# A minibinder against the stress response protein NhaX

## The starting design and how it sat

The target was the bacterial stress response protein NhaX, and the binder was a 63-residue miniprotein. All structures and binding effects here are model predictions, and experiments might show something different.

Target sequence: MYKNILIPTDGSEFCGVAAAEGIQLAKTLGATVTAVHVTLKLSVFEILDVYKPEILWSSHDAEKTQNAMAHVEEGTKVLADKFLSQVEKMANAAGVPCEKVYMPRESPAEGIIKVADRHGCDLIFMASHGRTGLAGELLGSVTKKVLAYSKIPVLVRTSRK

Starting design: MTRRRITVRRDGNKMRITVTADDGTVEMEIIVVVNADYDREEMLRLLRIGLAIAERFMRERRQ

Computed backbone of the complex, before any changes:
């Protein structure tokens, strides 16, 4: 029987629905939950362009660039904890033990698979789409990659609009 | 009251468990995927899990 269920989250409504159902499954099975959030592996310029594009244009100072990177890293960590805490709160309300795992600077699909392996997860329960999911797509790109490369079973909850 | 149906379809190494409303609208779907080596016992366990999730979804939306 399954003992440790991995639940990926990116804070979106799609992931929230999957998390609630995965937690209920864990409760039924007497399993624990590992919640995971993976942040993208981005270069300095990609991070600054996404978060602080004005810094890229005005900065030619290594100190200003390094300060911007530290600011982005802290903000990313705060958001990761927020997203992971949302799942943890649901698990606590259901009486399900939950561990939060933050995997920085990784491809989302690879990070999900690595955390499943490292934490001894035996099932992945995930949404069909994440934060960037588009209407009309059956499965998001991260979910497709996890399905293709996972060594353990995967359950996908498809969201309906 | 809306009466919902559960259907199960197999497509290779995937099992699709779909909850459909009276008007044919798909309201939720659970996709079960195992690796390429089909362990029949594991697939049956996951099918039962997926069916239980779909049945719970239907109960929670019933009035």
């Amino acid at each position: 029987m399954y003992k440790n269920i991995l639940i990926p989250t990116d804070g979106s409504e799609f992931c929230g629905v999957a998390a609630a159902e995965g937690i209920q499954l864990a409760k039924t099975l007497g399993a624990t939950v590992t919640a995971v959030h993976v942040t993208l592996k981005l270069s300095v310029f990609e991070i600054l362009d996404v978060y602080k594009p004005e810094i890229l244009w005005s900065s030619h100072d290594a100190e200003k660039t390094q300060n911007a990177m530290a600011h982005v890293e802290e903000g990313t960590k705060v958001l990761a904890d927020k997203f992971l805490s949302q799942v943890e709160k649901m698990a606590n309300a259901a009486g399900v033990p939950c561990e939060k795992v933050y995997m920085p600077r990784e491809s989302p699909a690879e990070g999900i698979i690595k955390v499943a392996d490292r934490h001894g997860c035996d099932l992945i329960f995930m949404a069909s789409h994440g934060r960037t999911g588009l209407a009309g797509e059956l499965l998001g790109s991260v979910t497709k990659k996890v399905l293709a490369y996972s060594k353990i079973p995967v359950l996908v909850r498809t969201s309906r609009k | 009251m809306t009466r919902r149906r559960i259907t199960v379809r197999r497509d290779g190494n995937k099992m699709r468990i779909t909850v459909t409303a009276d008007d044919g609208t798909v309201e939720m779907e659970i996709i079960v995927v195992v690796n390429a080596d089909y362990d029949r016992e594991e697939m049956l366990r996951l099918l039962r899990i997926g069916l239980a999730i779909a049945e719970r979804f239907m109960r929670e939306r019933r009035q």

The binder laid its third strand alongside a target strand, with backbone hydrogen bonds from its Glu29, Ile31 and Val33 to the target's Thr158, Val156 and Val154, respectively. Its helix covered a neighbouring, largely hydrophobic patch. There, binder Leu46, Ile49 and Ile53 lay against the target's Tyr2, Pro153, Leu25 and Phe125, while binder Glu42 hydrogen-bonded to target Tyr2 and binder Arg56 rested on target Gln24.

Each mutant carried mutations in the binder and was compared with the working design, the best one up to that point.

## The pairing strand and the helix face

With isoleucine 31 to leucine, alanine 36 to asparagine and isoleucine 49 to leucine, binding was expected to increase over the starting design. Leu31 kept its contacts with target Leu139 and Val156, and Asn36 made no lasting contact. Leu49 still met target Tyr2 and Leu25 and also reached Leu29. That wider hydrophobic coverage may have helped, though no mutation was tested alone. This mutant became the working design.

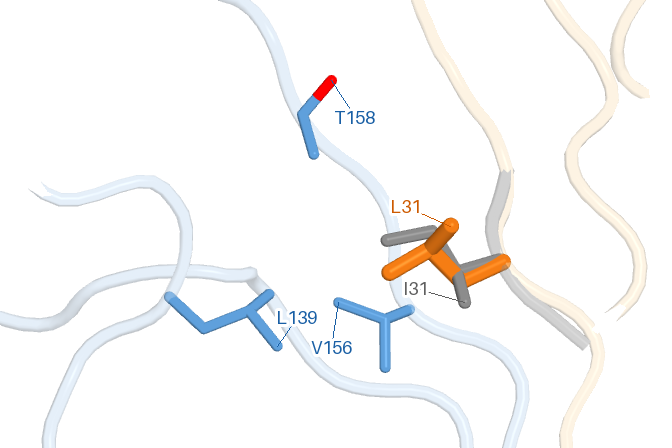
Isoleucine 31 to leucine beside target Leu139, Val156 and Thr158, with the old side chain gray, the new one orange and target residues blue. Here and below, any dashes link polar atoms that lie close in one sampled model; the description keeps to bonds found in a majority of the models.

Applied to the working design, glutamate 27 to tyrosine and valine 33 to isoleucine were predicted to disfavor binding strongly. Glu27 had only grazed the target's tail, while Val33 had rested on target Leu147. The mutant could not be placed reliably on the target, so crowding by the larger isoleucine remained only a guess.

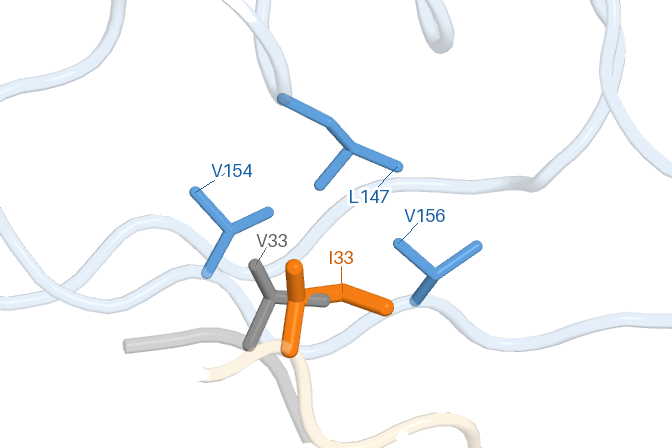
Valine 33 to isoleucine, with target Leu147, Val154 and Val156.

The binder with isoleucine 53 to valine was predicted to outbind the working design. Ile53 had contacted target Phe125, and the smaller valine also met Glu21 and Leu25. Elsewhere, binder Ile30 reached target Leu155, and binder Asn35 traded a backbone hydrogen bond with target Lys151 for one with Leu147. Removing a methyl group may have let the helix settle closer. Val53 was carried forward.

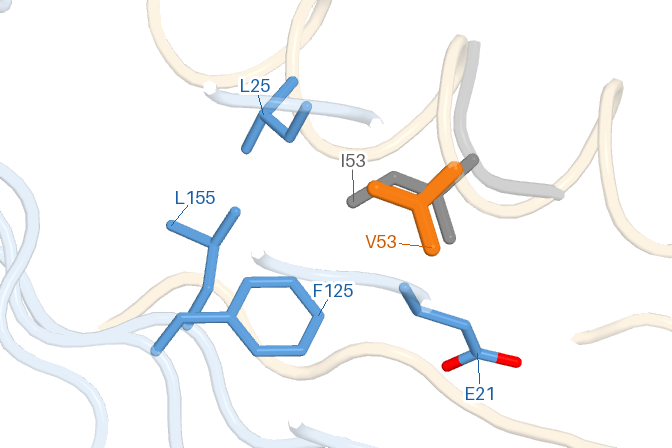
Isoleucine 53 to valine, with target Glu21, Leu25, Phe125 and Leu155.

Once leucine 46 to lysine and phenylalanine 57 to leucine were introduced, expected binding fell sharply. Leu46 had lain against target Tyr2 and Pro153, whereas Phe57 had hardly reached the target. No dependable bound arrangement emerged. Burying a charge in a hydrophobic patch is costly, which made the lysine a plausible but unproven cause.

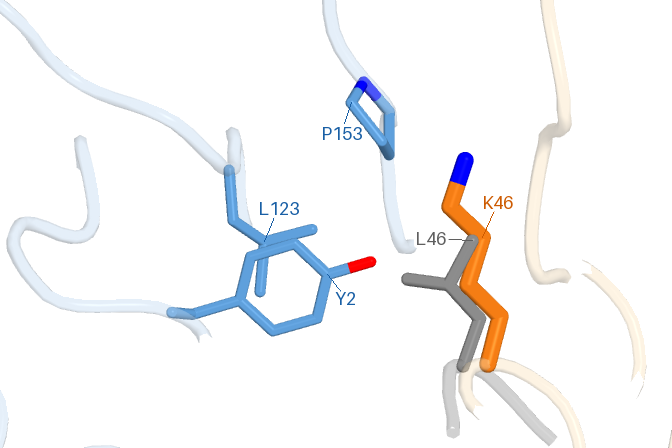
Leucine 46 to lysine, with target Tyr2, Leu123 and Pro153.

## The edges of the interface

Arginine 16 to glutamate, on the binder's second strand, disfavored binding in the prediction. The arginine had brushed target Leu138, and the glutamate made no lasting contact, while binder Arg45 gained one with target Met1. These small shifts did not explain the result.

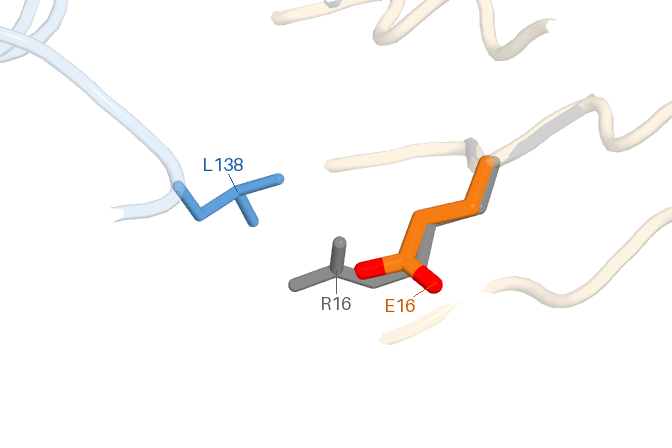
Arginine 16 to glutamate, with target Leu138.

The mutant with glutamate 27 to histidine and leucine 31 to asparagine was predicted to underperform the working design by a wide margin. Position 27 stayed at the fringe. Asn31 kept the backbone bond to target Val156 but lost the leucine's packing against Leu139, Val156 and Thr158, suggesting that strand pairing needs hydrophobic support here.

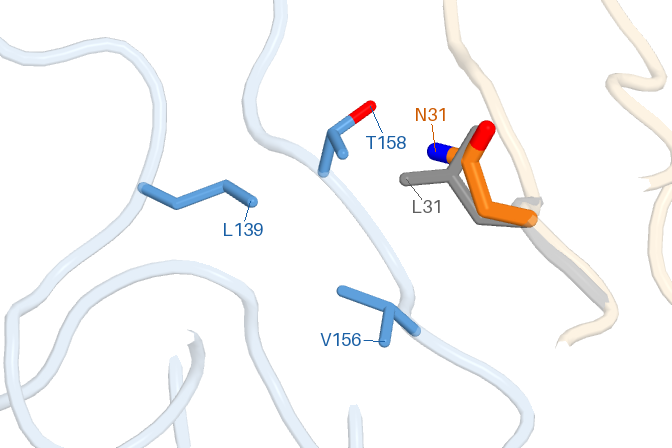
Leucine 31 to asparagine, with target Leu139, Val156 and Thr158.

With glutamate 42 to lysine, binding was expected to decrease. The glutamate had hydrogen-bonded to target Tyr2, which the lysine only skimmed. A carboxylate can accept a hydrogen bond and a lysine side chain cannot, which probably accounted for the difference.

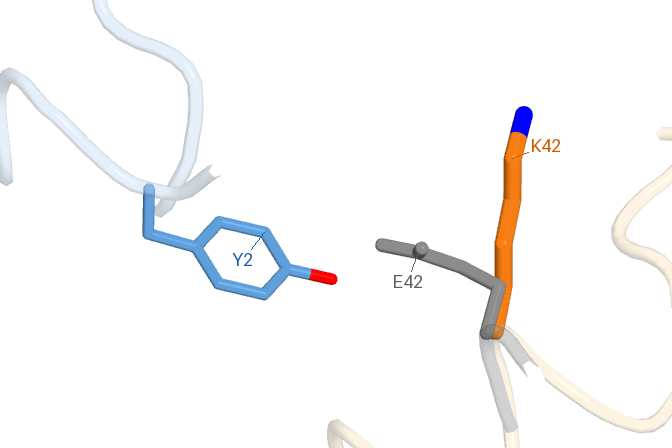
Glutamate 42 to lysine, with target Tyr2.

## Around the loop between strand and helix

Together, arginine 16 to isoleucine, valine 33 to tyrosine and phenylalanine 57 to tyrosine strongly disfavored predicted binding. Ile16 held no contact and Tyr57 stayed marginal. Tyr33 added target Val156 to its contact with Leu147, but the binder's next loop lost its hold on target Pro153 and its backbone bonds to Leu147 and Lys151. The bulky ring may have displaced that loop, although the other mutations could have contributed.

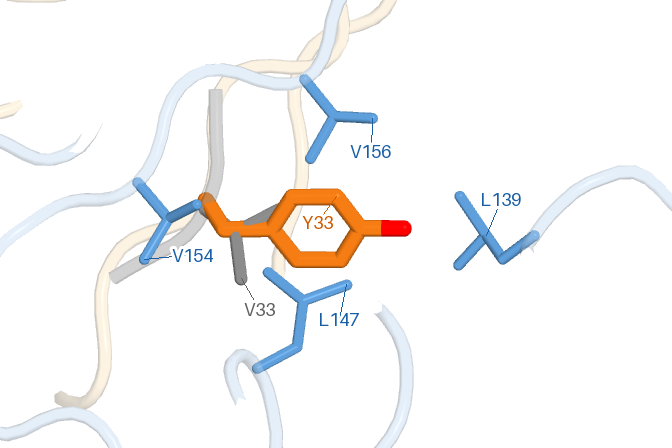
Valine 33 to tyrosine, with target Leu139, Leu147, Val154 and Val156.

The binder with leucine 46 to phenylalanine and phenylalanine 57 to alanine was predicted to fall far short of the working design. Phe46 still met target Tyr2 and Pro153, and Ala57 remained peripheral. However, binder Tyr38, Glu42 and Leu49 lost their respective contacts with target Pro153, Tyr2 and Leu25, as though the helix had shifted.

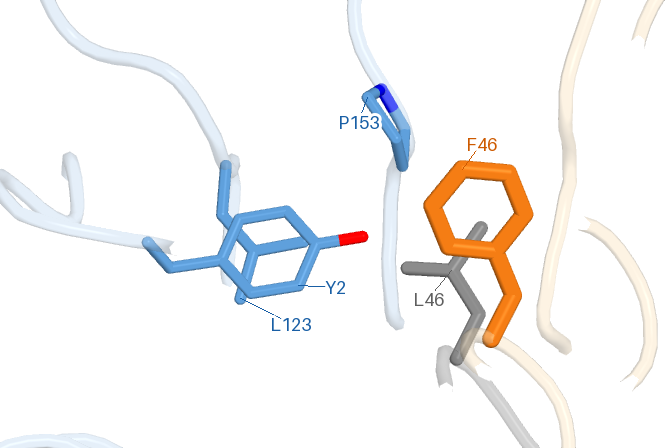
Leucine 46 to phenylalanine, with target Tyr2, Leu123 and Pro153.

After asparagine 35 to arginine, binding was expected to drop steeply. The arginine kept the hydrogen bonds to the backbone of target Leu147 and Ser150 and added packing against Lys151. Yet binder Leu31 left target Thr158, binder Val34 left target Pro153, and binder Asn36 lost its bond to the target Lys151 backbone. The compact asparagine apparently made its bonds without disturbing its neighbours.

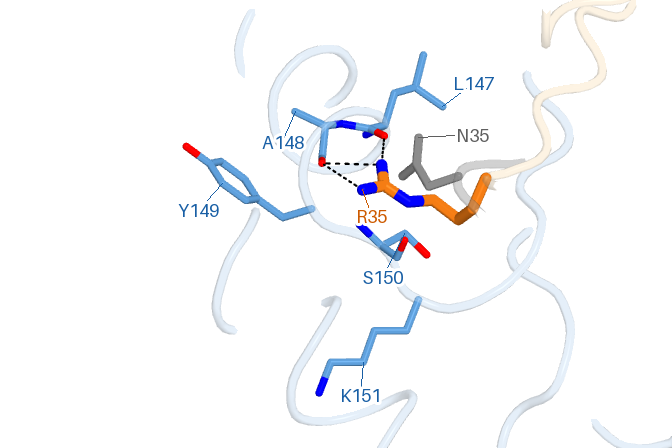
Asparagine 35 to arginine, with the target stretch from Leu147 to Lys151.

## The hydrophobic contacts and their borders

Glutamate 27 to lysine, valine 33 to threonine and arginine 56 to threonine were predicted to disfavor binding heavily. The set put a positive charge near target Arg157 and Arg160, made the side chain facing target Leu147 more polar, and removed the arginine that had hydrogen-bonded to target Gln24. The mutant's position was too uncertain to distinguish these effects.

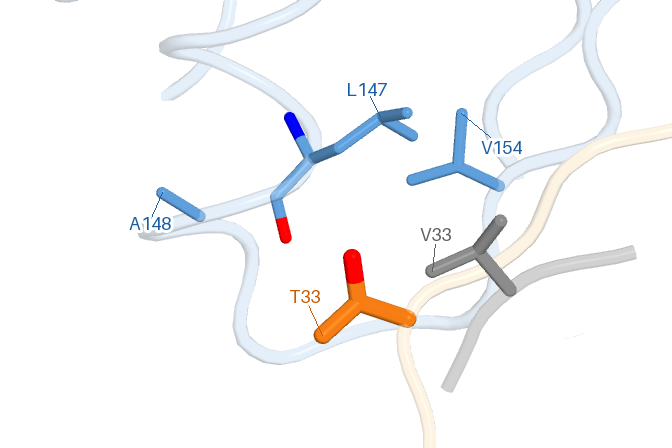
Valine 33 to threonine, laid onto the earlier design's pose, with target Leu147, Ala148 and Val154.

The mutant with leucine 31 to methionine, valine 32 to leucine and leucine 46 to phenylalanine greatly underperformed the working design in the prediction. Met31 packed against target Leu139 but no longer Val156 or Thr158, while Leu32 and Phe46 kept their partners. Binder Leu49 reached target Leu123, but binder Glu42 again lost its bond to target Tyr2. That loss in both Phe46 mutants hinted that the ring interfered.

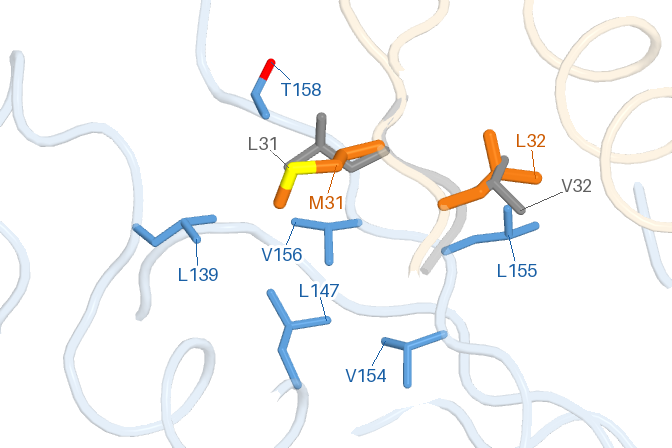
Leucine 31 to methionine and valine 32 to leucine, with target Leu139, Leu147, Leu155 and Val156.

With glutamate 27 to leucine, valine 34 to alanine and valine 53 to alanine, expected binding declined greatly. Leu27 stayed marginal. Ala34 scarcely reached target Pro153, and Ala53 lost target Leu25 and Phe125. Binder Asn35 gave up its bonds to the target backbone, and new contacts, including a salt bridge from binder Arg56 to target Glu21, did not compensate. The alanines were probably too small to fill their sites.

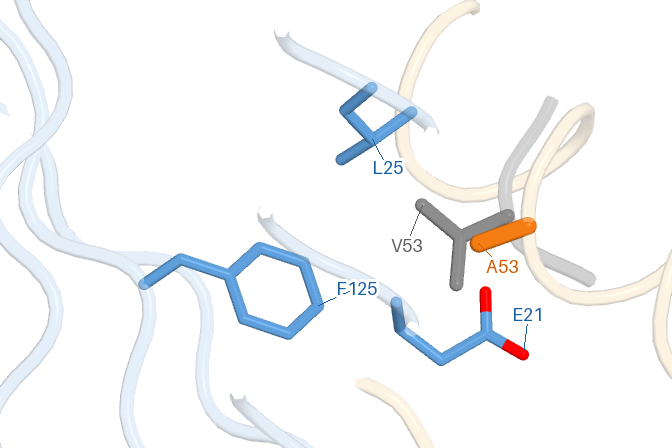
Valine 53 to alanine, with target Glu21, Leu25 and Phe125.

Methionine 28 to glutamine with leucine 46 to methionine strongly disfavored modelled binding. Gln28 stayed against target Arg157 and added a hydrogen bond to Glu21, and Met46 extended to target Leu123 and Leu155. Meanwhile, binder Asn35 and Asn36 lost their bonds to the backbone of target Leu147 and Lys151. Gains at the mutated positions may have come at the loop's expense.

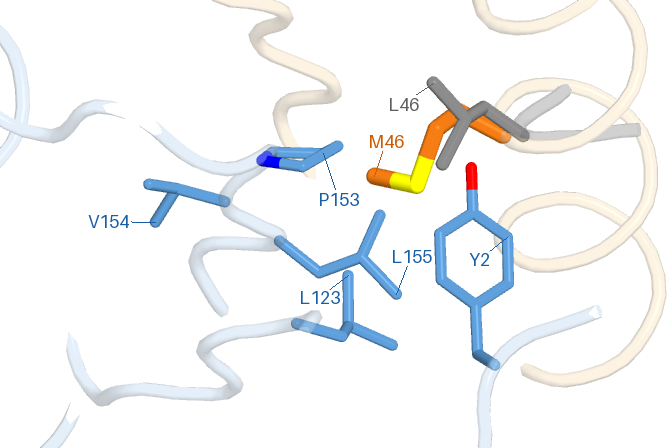
Leucine 46 to methionine, with target Tyr2, Leu123, Pro153 and Leu155.

## The sheet and the sides of the helix

The binder with arginine 16 to leucine was predicted to bind much less well than the working design. The leucine lost the light touch on target Leu138. Binder Leu31 slipped off target Val156 and Thr158, and binder Val34 off target Pro153. Since glutamate had also fared worse here, the arginine may have acted indirectly, perhaps by supporting the binder's sheet.

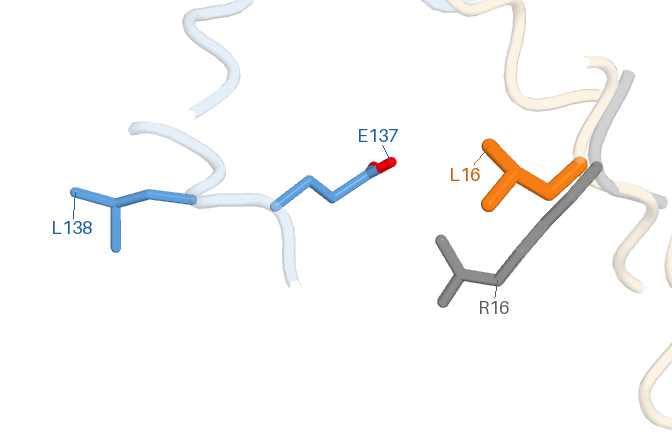
Arginine 16 to leucine, with target Glu137 and Leu138.

Once glutamate 27 to tryptophan, glutamate 29 to lysine and arginine 56 to lysine were combined, binding was expected to decrease markedly. Glu29 had paired with target Thr158, and Arg56 had bonded to target Gln24. No trustworthy complex was obtained. Losing acidic residues and adding a lysine near the target's basic tail could have contributed.

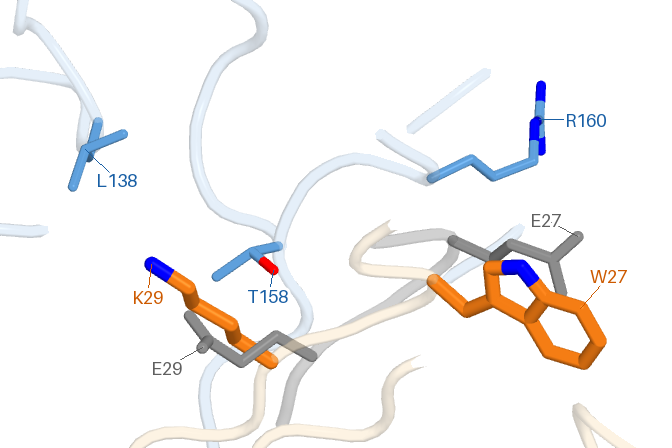
Glutamate 29 to lysine and glutamate 27 to tryptophan, with target Leu138, Thr158 and Arg160.

Leucine 31 to tryptophan and leucine 49 to tryptophan were computed to disfavor binding severely. The leucines had fitted against target Leu139 and Val156 on one side and Tyr2, Leu25 and Leu29 on the other. The mutant had no well-defined placement, plausibly because one or both rings were too large.

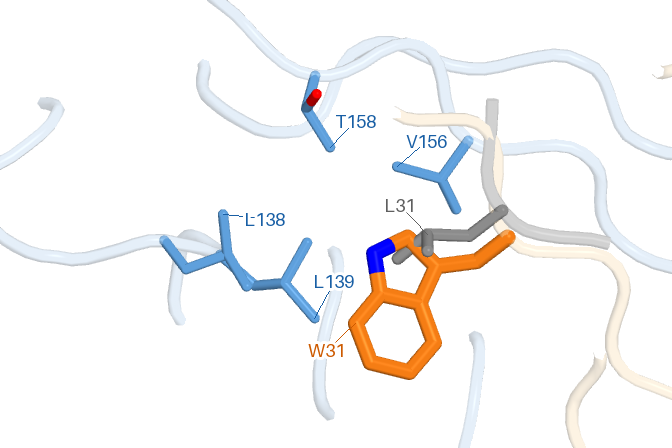
Leucine 31 to tryptophan, with target Leu138, Leu139, Val156 and Thr158.

The binder with leucine 47 to glutamate and arginine 59 to alanine was predicted to outbind the working design. Neither helix position held a target contact before or after. Binder Asn36 gained packing against target Lys151, while binder Leu31 lost it with target Val156 and Thr158. The contacts offered no clear explanation, though a more negative binder might suit this basic site. Both mutations were kept.

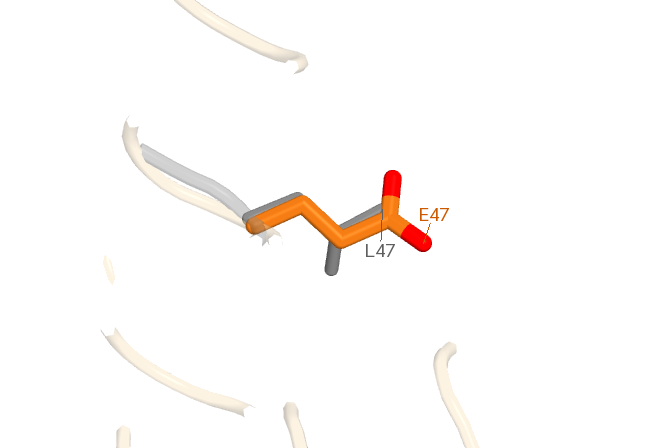
Leucine 47 to glutamate, with no target residue close enough to be drawn.

With threonine 20 to isoleucine, methionine 28 to valine and valine 32 to isoleucine, expected binding fell far below the working design. Position 20 stayed clear of the target, and Val28 and Ile32 still met target Arg157 and Leu155. Binder Glu29 lost its salt bridge with target Arg160, which may have mattered, although an unfavorable approach of binder Arg16 to that arginine also disappeared.

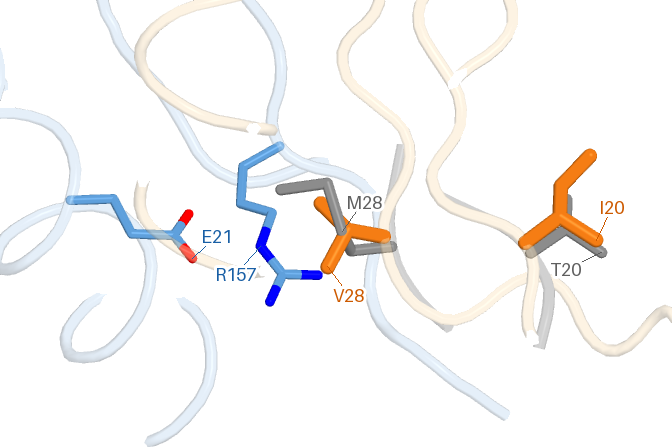
Methionine 28 to valine and threonine 20 to isoleucine, with target Glu21 and Arg157.

## The assembled complex

The best design overall carried Leu31, Asn36, Glu47, Leu49, Val53 and Ala59. It was predicted to bind far better than the starting design, and its interface was modelled with confidence.

Final design: MTRRRITVRRDGNKMRITVTADDGTVEMEILVVVNNDYDREEMLRLERLGLAVAERFMAERRQ

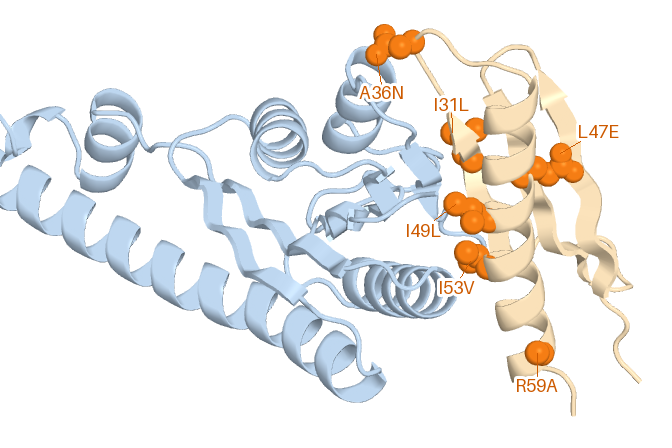
The whole final complex, with the target pale blue, the binder pale orange and side chains that differ from the start as orange spheres.

## What NhaX wants from a binder

The predictions favored a binder strand paired with target Val154, Val156 and Thr158 and lined with modest aliphatic side chains: Ile30 and Val32 against target Leu155, Leu31 against target Leu139, and Val33 against target Leu147. The following loop did best with Val34 on target Pro153 and the short, polar Asn35 and Asn36 bonding to the target backbone between Leu147 and Lys151.

On the binder's helix, they favored Leu46, Leu49 and Val53 over the patch formed by target Tyr2, Leu25, Leu29, Phe125 and Pro153. Around it, the preferred design had Glu42 bonded to target Tyr2, Arg56 bonded to target Gln24, and Glu29 opposite target Arg160. Binder Arg16 was worth retaining despite its slight contact.

Single mutations argued against replacing Arg16, placing arginine at 35 or reversing the charge at 42. Evidence from combined mutations, and therefore less certain, argued against aromatic rings at 31, 33, 46 and 49, polar groups at 31, 33 and 46, alanine at 34 and 53, and replacing Glu27 or Glu29. Extra contacts at a mutated position were a poor guide to predicted binding when neighbouring contacts gave way.